# A minibinder against a Sphingobacterium endodeoxyribonuclease

The starting design is a 72-residue minibinder that lays a strand and a helix against a Sphingobacterium endodeoxyribonuclease, or possibly one domain of it.

Target sequence: MNDSKEIWLPVPNYPNYEVSNQGRVKTLQRTMKSKAGSIAAVNEKIMKGSFSRDGYPIVKISNQLGKKLLKVHRLVAMAFIPNPDNKPQVNHINGVKTDNYTDNLEWVTGKENVTHGYQTDLIKASHGESHYLAKVTDEQVLQIRRMRSEDKLTHQAIADLIGVSRSIVTSILSNKTHRDTL

Starting design: DDDDDDDDDEEDFTLVIEKNGKVKTINITVNPDESDYEKAREAFIEAFGPENLTPDDIEDFLAMMYFLLFFQ

Predicted starting complex, target first:
């Protein structure tokens, strides 16, 4: 449900790593004994990662072939979201590049991705509500912001109480679609 | 996509090391582009004391660290 159990699946070809349905990547616990008899262990750890130049969360992970820089949203989609049509790109449904929950990701073609961007920009340019957020009134936006700032509720808890998707709440709280300057 | 080689993906790891019956926990920062792992070397030396380590001990640590972080 809200904050439902985080599910971890292996990153294909990277046996020391798992990725979650909430957009986290972890390195797994492991131990080693050296030739000299010393014993070392590394603990399981949620990776901090970094950001690509255009704002996508990335991690550098490794296997026996070397190190590779990978985008977190692609890892999530590859693990959790079926892609029977072999579409090449992964889109953030609410437009928030750091929201890598599975419910906010979809496989798309380049053409589909461009069309989504135009629809979002056109609605934003016309008035204060975007096409994606047409289901949410300005009053509900204020209520969502108060619930986060004053009541400290999670995005999912707010979504359940308002009756909208968690990705919509995240978009509103990131100021992606209801900017004060517009 | 736009993957710039200037991306600095330092990651912090906690290692628990048993050597000669002594157990130390060290926190290391690994820069993937670092060739000699200077920060990790310094953390290991500080944890065990330089007077208690030989050059072979340090090389053993670095090999073990590299294998743990990158090859298992």
């Amino acid at each position: 449900m809200n904050d439902s159990k985080e599910i971890w699946l292996p990153v294909p070809n990277y046996p020391n790593y798992e990725v979650s349905n909430q957009g986290r990547v972890k390195t797994l616990q492991r131990t080693m004994k050296s030739k000299a008899g010393s014993i070392a262990a590394v603990n399981e750890k949620i990776m901090k990662g970094s950001f690509s130049r255009d704002g996508y969360p990335i991690v550098k992970i490794s296997n026996q072939l070397g190190k590779k820089l990978l985008k977190v949203h692609r890892l999530v989609a590859m693990a959790f979201i079926p892609n029977p049509d072999n579409k090449p790109q992964v889109n953030h449904i609410n437009g928030v590049k750091t929201d890598n929950y599975t419910d906010n990701l979809e496989w798309v073609t380049g053409k589909e991705n461009v069309t989504h961007g135009y629809q979002t920009d056109l609605i934003k340019a016309s008035h204060g509500e975007s096409h994606y957020l047409a289901k949410v009134t300005d009053e509900q936006v204020l209520q969502i912001r108060r619930m986060r700032s004053e009541d400290k509720l999670t995005h999912q808890a707010i979504a359940d109480l308002i009756g909208v998707s968690r990705s919509i709440v995240t978009s509103i709280l990131s100021n992606k679609t209801h900017r004060d300057t517009l | 996509d736009d993957d710039d080689d200037d991306d600095d993906d330092e990651e912090d790891f906690t290692l628990v090391i048993e050597k000669n019956g002594k157990v130390k926990t060290i926190n290391i920062t690994v820069n993937p582009d670092e060739s000699d792992y200077e920060k990790a070397r310094e953390a290991f030396i500080e944890a065990f004391g330089p007077e208690n380590l030989t050059p072979d001990d340090i090389e053993d640590f670095l090999a073990m660290m590299y294998f743990l972080l990158f090859f298992q």

All structures here are predicted, and every binding outcome is computed from them rather than measured.

In the binder's first strand, T14, V16 and E18 pair backbone to backbone with target N43, A41 and I39. Its second helix rests M64 and L68 on the target surface around M32 and A40.

## D1M

Binder D1, at the tip of the acidic N-terminal loop, has no steady target contact. Introduced into this binder, D1M is predicted to be a neutral change for binding. Methionine finds no partner either, so the starting sequence remains the working design.

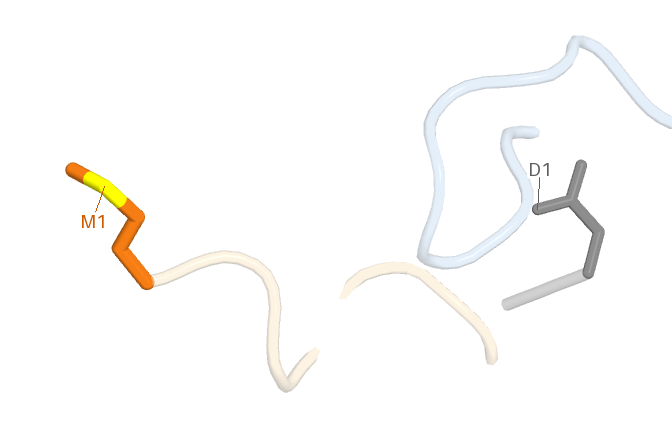
D1M, with the old binder overlaid on the new pose, shows the old side chain in gray and the new in orange, with no target residue (blue elsewhere) near enough to draw. Throughout, dashed lines are the polar contacts of just the one model drawn; the text follows the consensus of the predictions, so the two can differ.

## F67Y

Binder F67, in the second helix, lies against target M32. If F67Y is introduced, binding is expected to stay about the same. Tyrosine keeps that contact, suggesting that the added hydroxyl contributes little. F67 stays.

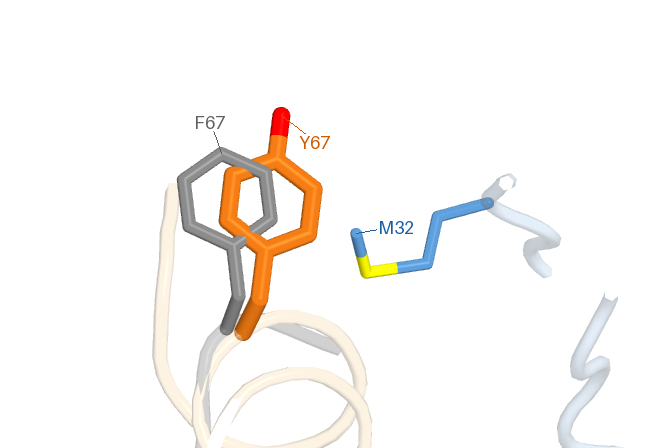
F67Y beside target M32.

## V30G

Binder V30, in the second strand, makes no lasting target contact. In the model, the V30G candidate seems to bind about as strongly as the working design. Glycine only grazes target K67, while small gains and losses along the binder's first strand may cancel. V30 stays.

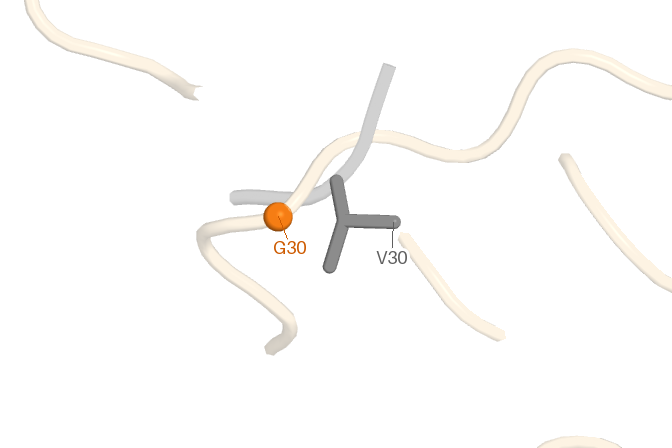
V30G, with no target residue close enough to draw.

## D12E

Binder D12, in the first strand, hydrogen-bonds through its backbone to target K45. Once D12E is made, the binder is predicted to grip about as tightly as the working design. Glutamate keeps the charge but only brushes K45, so that bond appears dispensable. D12 stays.

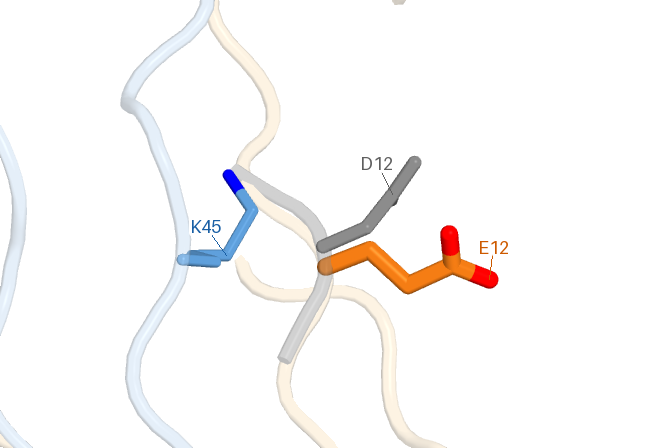
D12E beside target K45.

## F70Y

Binder F70, in the second helix, touches target S62 and K67, and its backbone hydrogen-bonds to S62. Adding F70Y should make predicted binding no different. Tyrosine merely skims target S62, G66 and K67, suggesting that close contact here matters little. F70 stays.

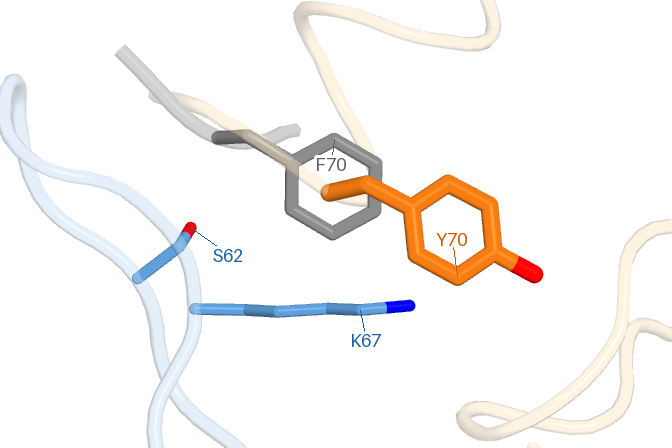
F70Y with target S62 and K67.

## E11A/D60S/L68R/L69S

Binder E11, in the first strand, forms a salt bridge with target K45. In the second helix, D60 hydrogen-bonds to target S34, L68 covers target R30, T31, M32 and A40, and L69 makes only glancing contacts. E11A/D60S/L68R/L69S weakens predicted binding and is dropped.

The candidate cannot be placed reliably. Losing the salt bridge or bringing arginine beside target R30 could hurt, but no single substitution can be blamed.

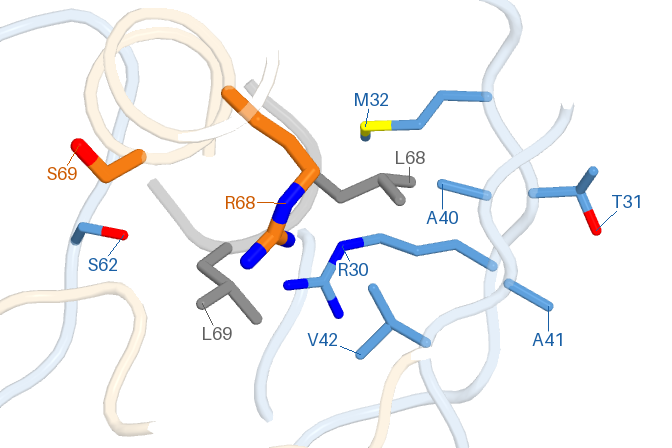
L68R/L69S with target R30, T31, M32, A40, A41, V42 and S62.

## K19L

Binder K19, in the first strand, lightly touches target S38. Introduced into this binder, K19L is a predicted setback for binding. No dependable pose emerges, and so faint an original contact does not explain the loss. K19 stays.

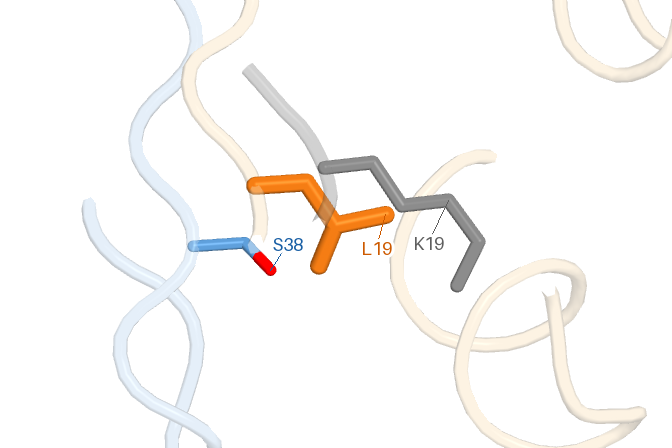
K19L beside target S38.

## E10Y

Binder E10, in the N-terminal loop, just reaches target K48. If E10Y is introduced, modelled binding stays about the same. Tyrosine touches K48 just as lightly, so its ring probably finds little surface to cover. E10 stays.

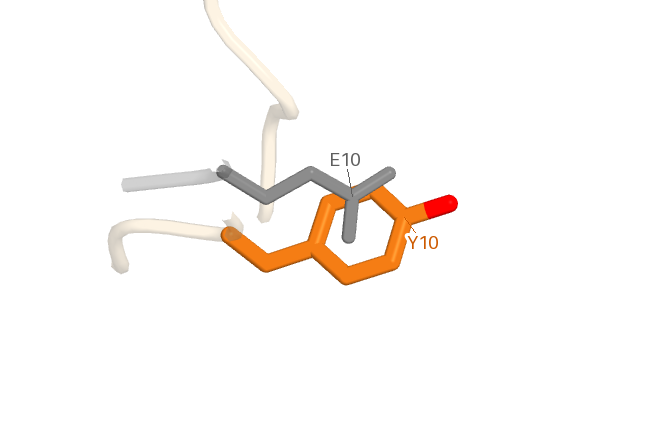
E10Y, with no target residue near enough to show.

## E11K

Besides its salt bridge with target K45, binder E11 rests on target M47 and hydrogen-bonds to the backbone of target K48 and G49. The E11K candidate seems, by prediction, to bind less strongly than the working design.

Its placement is uncertain. Lysine brings positive charge toward target lysines and cannot accept hydrogen bonds as a carboxylate does, which probably explains the loss. E11 stays.

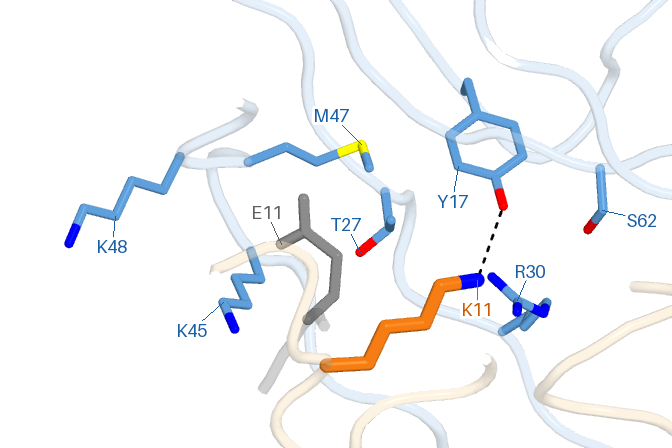
E11K with nearby target residues, including K45, M47 and K48.

## D60E

Binder D60 hydrogen-bonds from the second helix to target S34. Once D60E is made, the binder is expected to grip more tightly than the working design does.

Glutamate bonds to both target S34 and S38 and lies against S34. The binder's first strand also gains packing on target K48, N43 and I39. An extra methylene likely lets the same charged group reach both serines. D60E is carried forward.

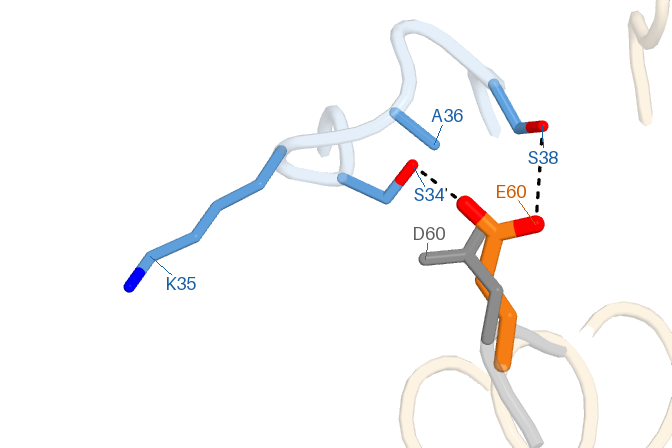
D60E with target S34, K35, A36 and S38.

## I17L

Binder I17, in the first strand, sits against target A40. Adding I17L should make binding weaker, according to the prediction.

The pose shifts, leucine only grazes target S38, and binder E11 loses its salt bridge to target K45, its packing on M47 and its bond to the K48 backbone. Different side-chain branching may reseat the strand in this background. I17 stays.

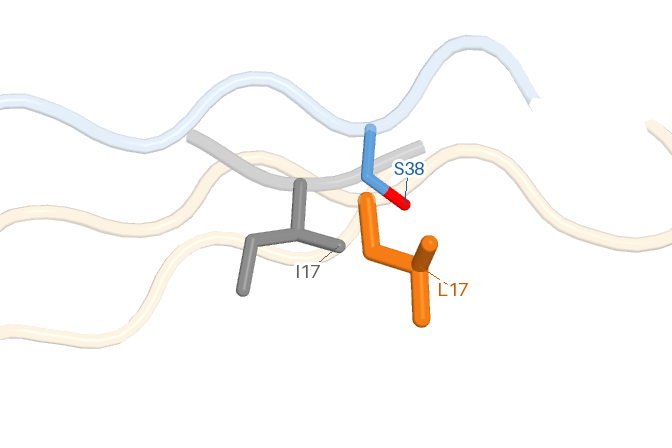
I17L near target S38, with the old binder overlaid on the new pose.

## M64S

Binder M64, in the second helix, nestles among target M32, S34, S38 and A40. M64S greatly weakens predicted binding. The model finds no convincing arrangement, probably because small, polar serine cannot fill the space that methionine occupies. M64 stays.

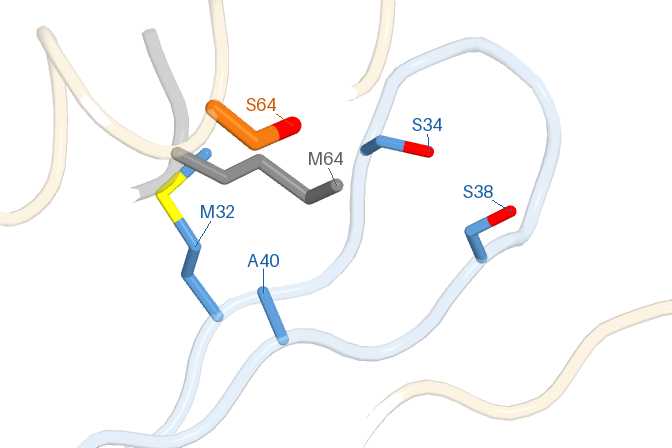
M64S with target M32, S34, S38 and A40.

## D9Y

Binder D9, in the N-terminal loop, hydrogen-bonds to target S50. Introduced into this binder, D9Y is a large predicted improvement for binding.

Tyrosine settles against target G49, S50, V59, K60 and L69 and hydrogen-bonds to the K60 backbone. Separately, the binder's own L69 gains a backbone bond to target S62. Covering a partly hydrophobic patch with the ring plausibly outweighs the loss of the bonds from binder E11 and D12 to target K45. D9Y joins D60E in the working design.

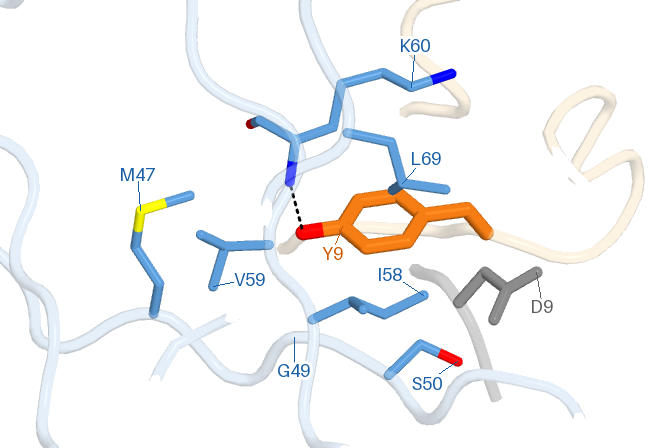
D9Y with target M47, G49, S50, I58, V59, K60 and L69.

## D4H/D12K/K19N/P32K

Binder D4, in the N-terminal loop, has no steady partner, while D12 and K19 touch the target only lightly. Binder P32, in another loop, lies against target K60 and K67, its backbone bonded to K67. If D4H/D12K/K19N/P32K is introduced, binding is predicted to weaken sharply.

No trustworthy pose results. The new lysines may be repelled by those of the target, but the individual effects cannot be separated. None is kept.

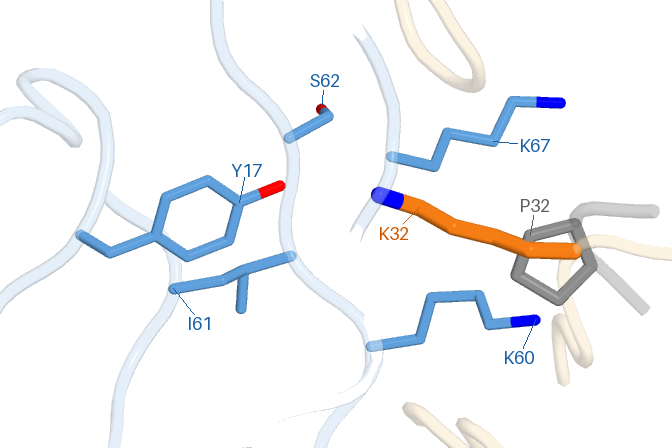
P32K, overlaid on the earlier design's pose, with target Y17, K60, I61, S62 and K67.

## E18N

Binder E18, in the first strand, pairs with the backbone of target I39 and also leans on that residue. In the model, the E18N candidate seems to bind less strongly than the working design.

Asparagine keeps the pairing but loses the packing. Despite gains elsewhere, binder T14 and L15 lose their hold on target N43 and V42. The longer glutamate may help seat the whole strand. E18 stays.

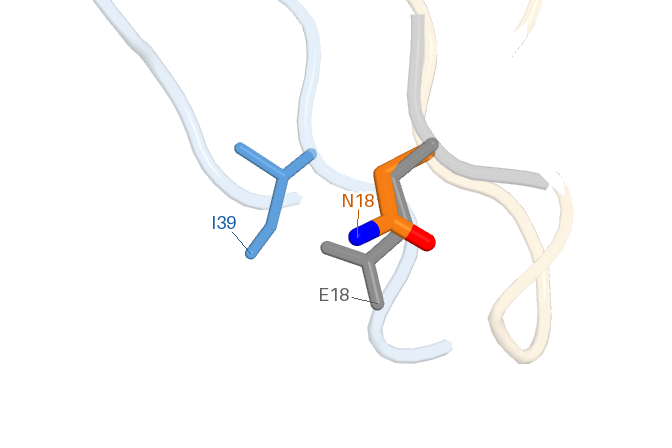
E18N beside target I39.

## V16T/I17L/V23P/F44I

Binder V16 pairs with the backbone of target A41, and I17 rests on target A40. Binder V23, in the second strand, and F44, in the first helix, lack steady target contacts. Once V16T/I17L/V23P/F44I is made, the binder is predicted to grip more tightly than the working design does.

T16 keeps the pairing and adds a hydrogen bond to target N43, L17 holds on to A40, and P23 and I44 remain without partners. Binder D12 gains a salt bridge with target K48, and binder K19 a hydrogen bond to target S38, while binder F13 and F70 give up contacts.

Threonine offers a hydroxyl on a valine-like shape, which may help, but no substitution can take sole credit. I17L lowers predicted binding when made alone before D9Y, so its effect may depend on context or be outweighed here. All four are kept.

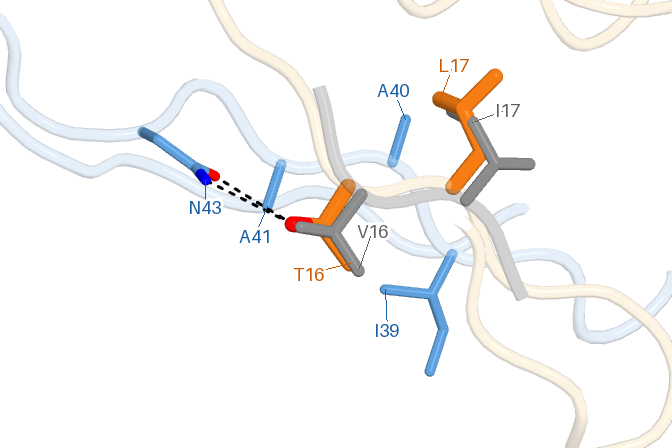
V16T/I17L with target I39, A40, A41 and N43.

## D9Y/V16T/I17L/V23P/F44I/D60E

This combination is the best design overall. Its interface is confidently modelled, and its predicted binding is far stronger than that of the starting design.

Final design: DDDDDDDDYEEDFTLTLEKNGKPKTINITVNPDESDYEKAREAIIEAFGPENLTPDDIEEFLAMMYFLLFFQ

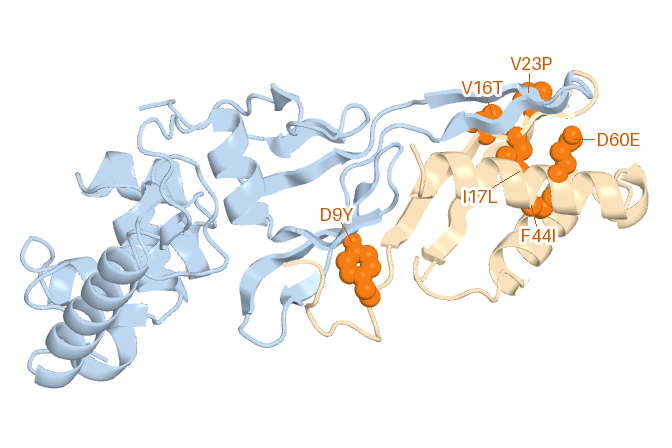
The final complex, with the target pale blue, the binder pale orange and side chains that differ from the start as orange spheres.

## What this target wants from a binder

The predictions favor a binder strand paired along target I39 to N43, supported by hydrophobic packing. Tyrosine at binder position 9 suits the patch around target V59, K60 and L69. Large nonpolar side chains at binder positions 64 and 68 cover target M32 and A40, though only M64 is tested alone.

Among polar residues, they favor glutamate at binder position 60 to reach target S34 and S38, at 11 to meet the target backbone at K48 and G49, and at 18 to lie against target I39. Binder T16 and L17 are supported only as part of a group.

The models argue against shrinking binder M64 to serine, reversing the charge of E11, shortening E18 to asparagine or replacing K19 with leucine. They also suggest caution in placing new positive charge near the target's lysines and arginines.